The target was ribosome-binding factor A from Legionella pneumophila subsp. pneumophila.

Target sequence: MSNNFKRTDRIAEMIQRKLALIIPQEIKDPRLKGFVTISAVKVAADLGHAKIYFTVLNEDKSVVTNILNGAASYLRSALARSITLRTVPQLHFIYDESIEYGQRLSRLIDEVNPPDSSSDDNN

Starting minibinder sequence: MKKLIELLKELKKFRKKVRRRYRNARKSPFPDKGSIKAYKKLLKKLNKWERKLRKKIKKAKKQ

Modelled complex:
Amino acid sequence: MSNNFKRTDRIAEMIQRKLALIIPQEIKDPRLKGFVTISAVKVAADLGHAKIYFTVLNEDKSVVTNILNGAASYLRSALARSITLRTVPQLHFIYDESIEYGQRLSRLIDEVNPPDSSSDDNN
Amino acid sequence: MKKLIELLKELKKFRKKVRRRYRNARKSPFPDKGSIKAYKKLLKKLNKWERKLRKKIKKAKKQ
């Protein structure tokens, strides 16, 4: 399985592992009280940018997003000392909205009733 | 029927994404048990919602 990874997928896994260690060691902002969990990393094909998807529990997602993106250049530098790449991508931290989207999807499912039996409209 | 089938397709796509994110969160060297539990709970809900949606589709076919 690992032998079939694309190069960007391997870089994404490395970034995820390293950032999970780097963030708690380097980010000392007292507003960040809990652990930041990295749930996905997407690296651009040109390796110039990486989207870092994260979640936090019981914390203000906007505040945490601002903390992480405000420190993105610093975290990139720390990441560069930790990995051997010709180009280390710029980091963009994005809150993982999966739980909130799941709640919206649940509401949509509850609101949708079986359609009328207007079968000739469909085929 | 089109709305129900499209919603089922969207739910299945979303569940695939959530499964990937759950796996990634579990691979973390500092796994946050709270986040992992939240993803697991969401996966259980998605399975339940799929069953509900399939019942609605079944009713639509039997009219």
């Amino acid at each position: 399985m690992s032998n079939n990874f694309k190069r960007t997928d391997r870089i994404a896994e490395m970034i995820q592992r390293k950032l999970a260690l780097i963030i708690p060691q380097e980010i000392k902002d007292p507003r960040l009280k809990g652990f930041v969990t990295i749930s996905a990393v997407k690296v651009a094909a040109d390796l110039g940018h990486a989207k870092i998807y994260f979640t936090v529990l019981n914390e203000d997602k906007s505040v945490v997003t601002n903390i992480l993106n405000g420190a993105a250049s610093y975290l990139r530098s720390a990441l560069a000392r930790s990995i051997t790449l010709r180009t280390v991508p710029q980091l963009h931290f994005i809150y993982d909205e999966s739980i909130e989207y799941g709640q919206r999807l649940s509401r949509l499912i509850d609101e949708v009733n079986p359609p009328d039996s207007s079968s000739d409209d469909n085929n | 029927m089109k709305k129900l089938i499209e919603l089922l397709k969207e739910l299945k796509k979303f569940r695939k994404k959530v499964r990937r994110r759950y796996r990634n969160a579990r691979k973390s060297p500092f796994p946050d048990k709270g986040s992992i539990k939240a993803y697991k709970k969401l996966l259980k809900k998605l399975n339940k919602w799929e069953r509900k949606l399939r019942k609605k589709i079944k009713k639509a076919k039997k009219q």

All structures and binding effects described here were computed rather than measured.

The first variant, A25V in the binder's first helix, was a likely improvement. Alanine had only grazed the target's T37 and I38, whereas valine packed against T37 and S39. Its branched side chain probably filled spare room over this target strand. The variant became the running best.

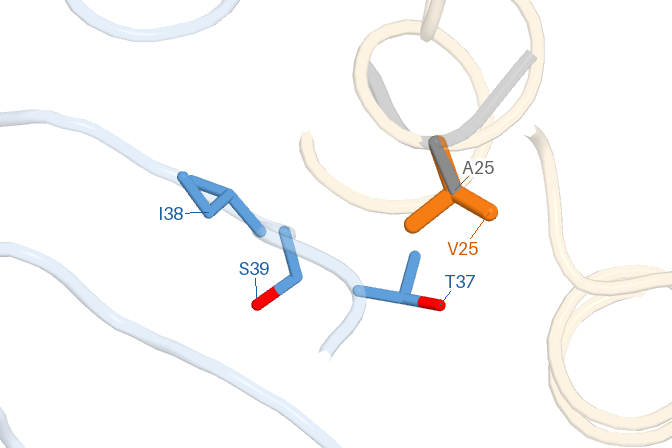
A25V beside target T37, I38 and S39, with the old side chain gray, the new one orange and target residues blue. These views use one predicted model apiece and draw its polar contacts as dashes; some don't hold up in repeat predictions, and the text doesn't count them.

The sequence containing E10A and L42Y was predicted to bind far more loosely. E10, in the first helix, had hydrogen-bonded to the target's Y101, and L42, in the second, had rested on its S98 and I99. No reliable bound structure emerged, so the lost hydrogen bond and the added bulk could not be told apart as causes.

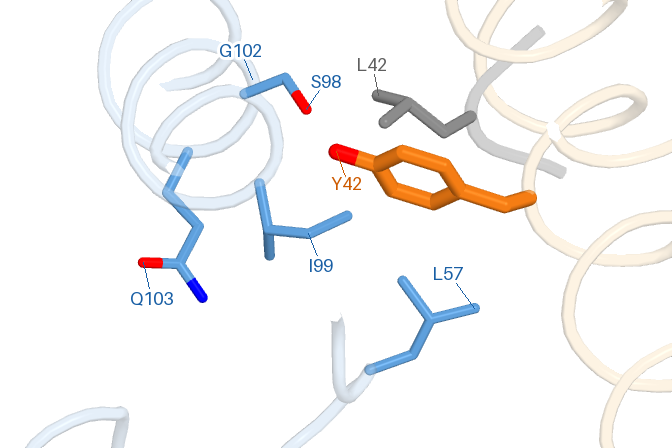
L42Y near target S98, I99 and G102.

According to the prediction, R21A with K41M made the binder worse at holding the target. R21 had reached from the first helix across the target's S39, A40 and Y53 to form a salt bridge with D96. Alanine offered neither reach nor charge. Binder position 41 made no lasting contact before or after, leaving the missing arginine as the likelier cause.

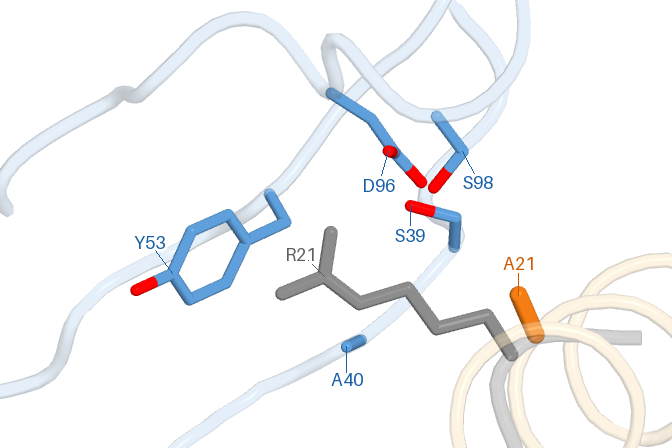
R21A with target S39, A40, Y53 and D96.

L4F with L42H was likely a large setback. The binder's L4 had lain against the target's V112, and its L42 against S98 and I99. Rigid rings may have fitted poorly where the leucines had been, but the variant gave no dependable pose in which to judge either swap.

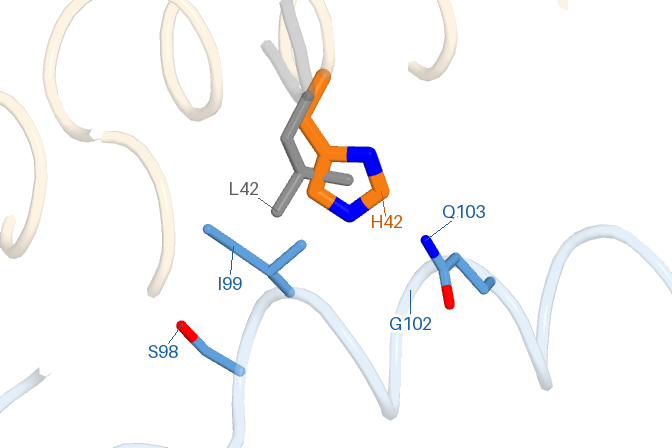
L42H near target S98, I99 and G102.

The sequence containing K45Y, in the second helix, bound more loosely in the model. Lysine had made no persistent contact, while tyrosine hydrogen-bonded to the target's D110 and the backbone of S106. However, the binder's E10 lost its bond to target Y101, and other packing lapsed. The new interactions apparently came at the expense of established ones.

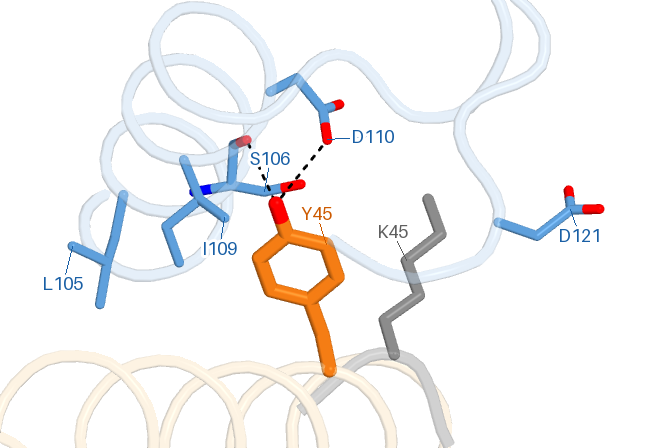
K45Y with target S106 and D110.

By the prediction, L7Q weakened the binder's hold. This first-helix leucine had covered the target's L108, I109 and V112. Glutamine made a hydrogen bond to N113 instead, and the binder's nearby L4 and L11 also lost their packing. A polar amide seemed a poor partner for this hydrophobic face of the target's helix.

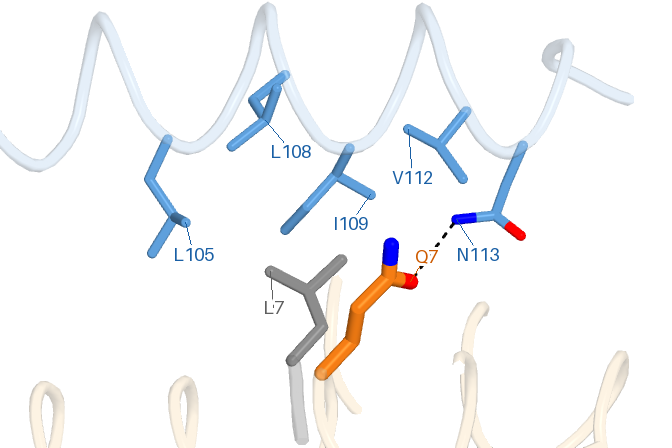
L7Q with target L108, I109, V112 and N113.

K27Q with K52Q was a likely setback. The binder's K27 had formed a salt bridge with the target's E13, which neutral glutamine could not keep. Binder position 52 had no stable contact in either form. Reduced attraction to acidic target residues was a plausible cause, though neither swap was tried alone.

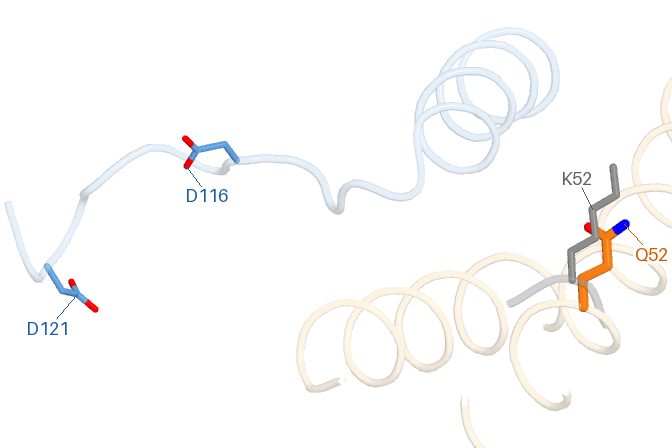
K52Q near target D116 and D121.

The sequence containing L11S and K48L was expected to bind more loosely. L11, in the first helix, had packed on the target's L105, and the small, polar serine lost that contact. Binder position 48 engaged the target neither before nor after. The binder shifted and its L4 and L7 lost packing, suggesting that L11 had helped to seat the helix.

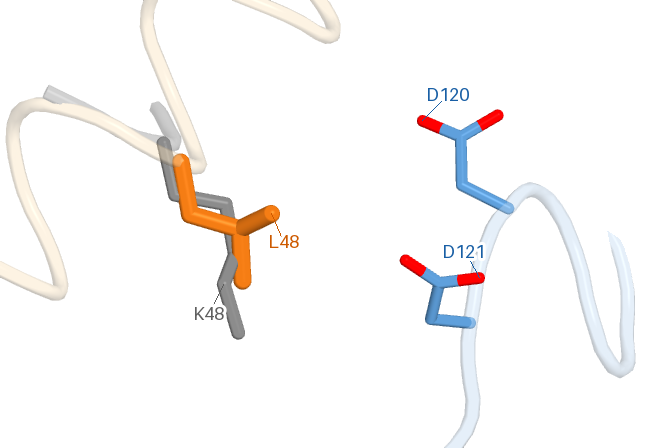
K48L near target D120 and D121.

According to the prediction, L42F with L53N, both in the second helix, left the binder worse at holding the target. Phenylalanine lay on the target's G102 rather than S98 and I99, and asparagine traded packing on I109 for a hydrogen bond to N113. Either change could have been responsible, although every ring tried at position 42 had now appeared in a poorer variant.

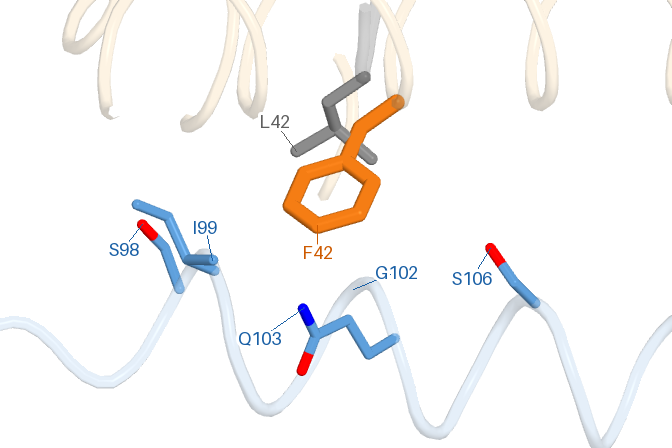
L42F with target S98, I99 and G102.

L11F alone was likely a setback. Phenylalanine kept the contact with the target's L105 and reached I109 as well, but the binder's L7 came off L108 and I109, and its L4 came off V112. As with serine, the neighbors suffered, so this position appeared to need a close fit in shape as well as hydrophobicity.

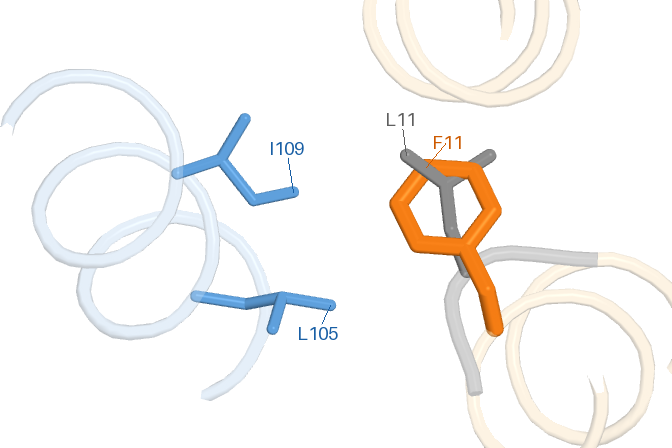
L11F with target L105 and I109.

The sequence containing L11M and S35K had looser predicted binding. L11 had met the target's L105, while S35, in the second helix, had hydrogen-bonded to its T55. The variant could not be placed with confidence, so whether methionine or the long, charged lysine was to blame remained open.

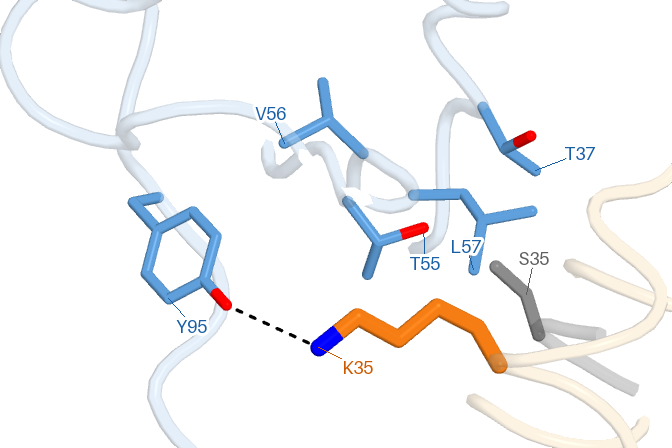
S35K near target T37, T55 and L57.

In the prediction, Y39F made the binder better at holding the target. This second-helix tyrosine had packed on the target's T55 and hydrogen-bonded to D96. Phenylalanine gave up the bond and packed on both S39 and T55. The hydroxyl may not have repaid the cost of shedding its water, and the ring may have settled better without it. Y39F joined A25V in the running best.

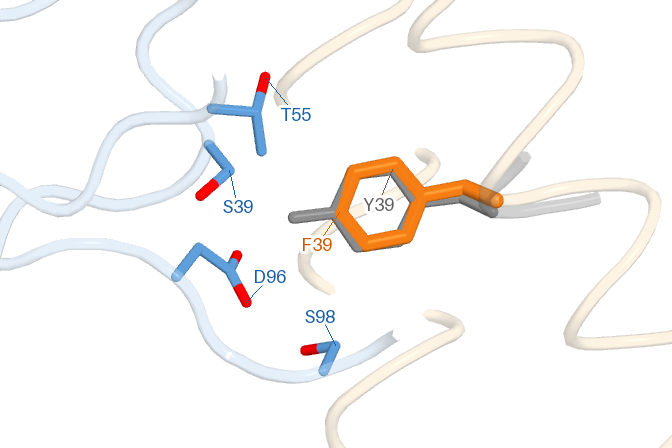
Y39F with target S39, T55 and D96.

S35V with K56R was a likely improvement. Valine replaced serine's hydrogen bond to the target's T55 with packing across T37, T55 and L57. At the end of the second helix, arginine only brushed the target's V112 and N113, where lysine had bonded to the backbone of I109 and V112. The contacts pointed toward valine, but the swaps were not separated, and both were carried forward.

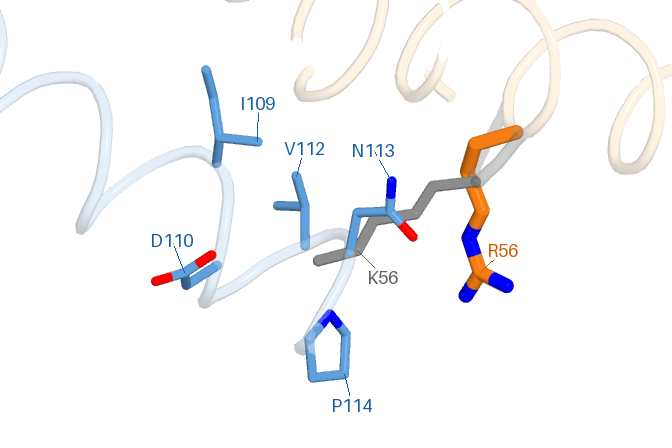
K56R with target I109, V112 and N113.

The sequence containing V35L and K52L was computed to bind far more loosely. Leucine at binder position 35 touched the same target residues as valine, and position 52 still only skimmed the target's N113. The binder's L11 and L42 lost packing on target L105 and I99, respectively, but the contacts did not explain so large a decline.

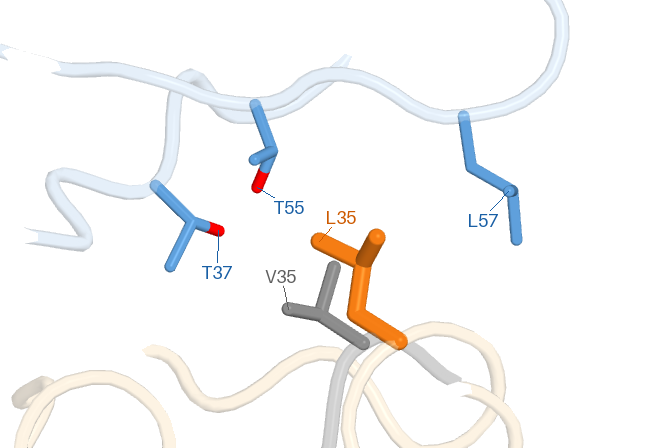
V35L with target T37, T55 and L57.

According to the prediction, W49I left the binder about equally good at holding the target. Tryptophan, in the second helix, had covered the target's G102, S106 and I109, and isoleucine retained the latter two. The large ring thus seemed dispensable. The running best was unchanged.

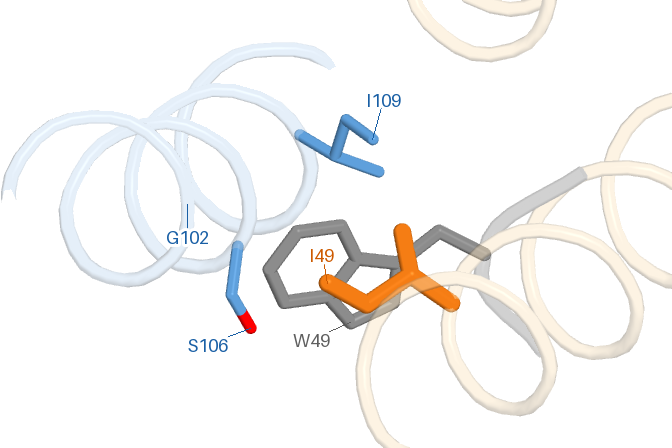
W49I with target G102, S106 and I109.

F14I with N24Y, both in the first helix, was likely a large setback. Isoleucine kept the target's S98 and Y101 but lost G102, where the lack of a side chain leaves room for a flat ring. Tyrosine spread onto the target's A40 and V41 and bonded to the backbone of V41, giving up asparagine's bond to the backbone of S39. Either loss might have outweighed the wider contact.

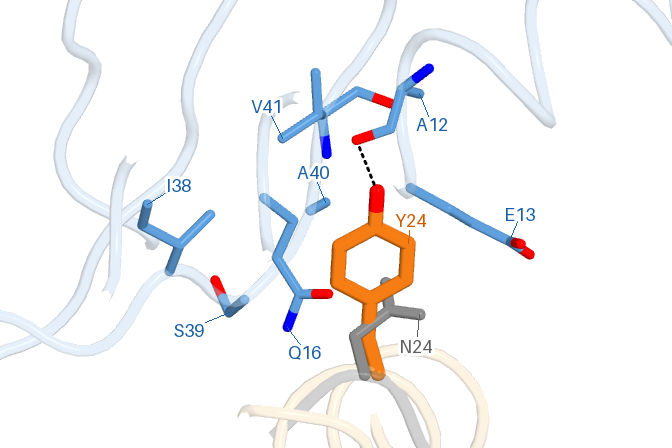
N24Y with target Q16, S39, A40 and V41.

The sequence containing N24D alone was also predicted to bind far more loosely. The backbone hydrogen bond with the target's Q16 survived, but the bond to the S39 backbone and the packing there vanished. Aspartate matches asparagine in size, yet it is charged and cannot donate a side-chain hydrogen bond. Both replacements lost the S39 bond, suggesting that a precisely placed amide mattered.

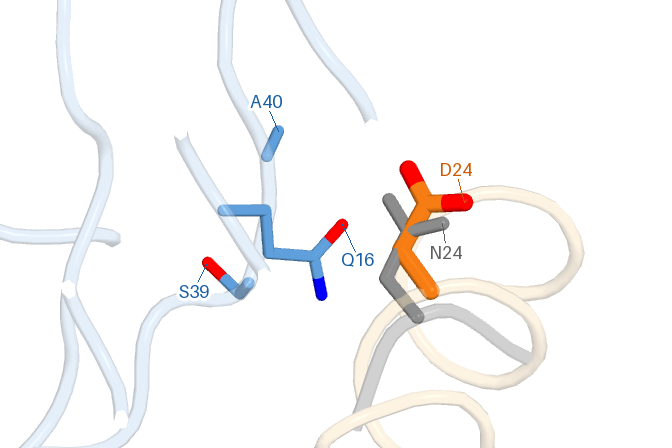
N24D with target Q16, S39 and A40.

By the prediction, A38M with W49D, both in the second helix, strengthened the binder's hold. Alanine had scarcely reached the target's I99, whereas methionine packed on both L57 and I99. Aspartate lost tryptophan's contact with target G102 but stayed against S106 and I109 and hydrogen-bonded to S106, despite the like charge of target D110 nearby. Methionine plausibly filled a hydrophobic gap, though neither swap could be credited alone. Both were kept.

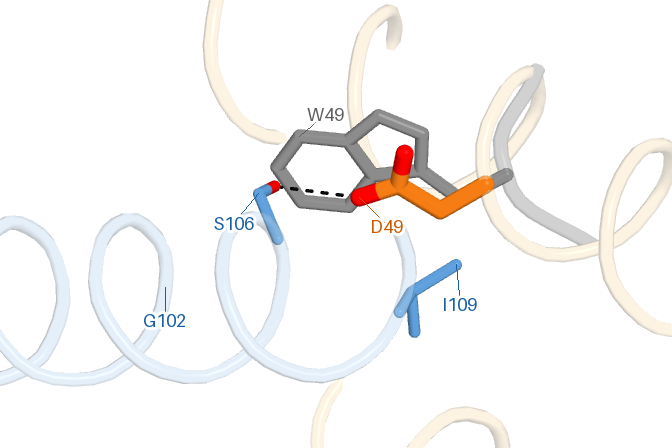
W49D with target G102, S106 and I109.

This variant was the best overall, carrying A25V, S35V, A38M, Y39F, W49D and K56R. It was predicted to bind far better than the starting design, with a confidently modelled interface.

Final sequence: MKKLIELLKELKKFRKKVRRRYRNVRKSPFPDKGVIKMFKKLLKKLNKDERKLRKRIKKAKKQ

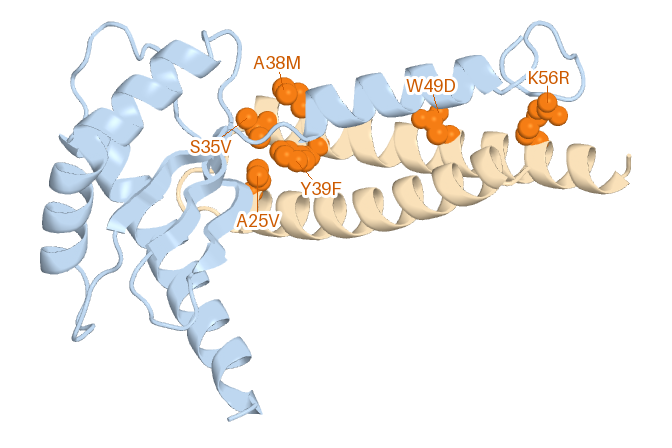
The final complex, with the target pale blue, the binder pale orange and side chains that differ from the start as orange spheres.

For this target, the predictions favored well-fitted hydrophobic side chains on two surfaces. Along the target's helix from S98 to V112, these were the binder's leucines at 4, 7, 11, 42 and 53 and phenylalanine at 14, with the clearest evidence at 7 and 11. Around the target's strands, they were valine at binder position 25, phenylalanine at 39 and, with less certainty, valine at 35 and methionine at 38.

The favored polar anchors were the binder's N24 against the backbone of target S39, probably R21 against D96, and possibly E10 against Y101. Binder position 49 tolerated varied chemistry. The predictions disfavored a polar residue at 7, replacing the leucine at 11 or the amide at 24, and tyrosine at 45, and they hinted against rings at 42. New hydrogen bonds or extra bulk tended not to help when they displaced existing contacts.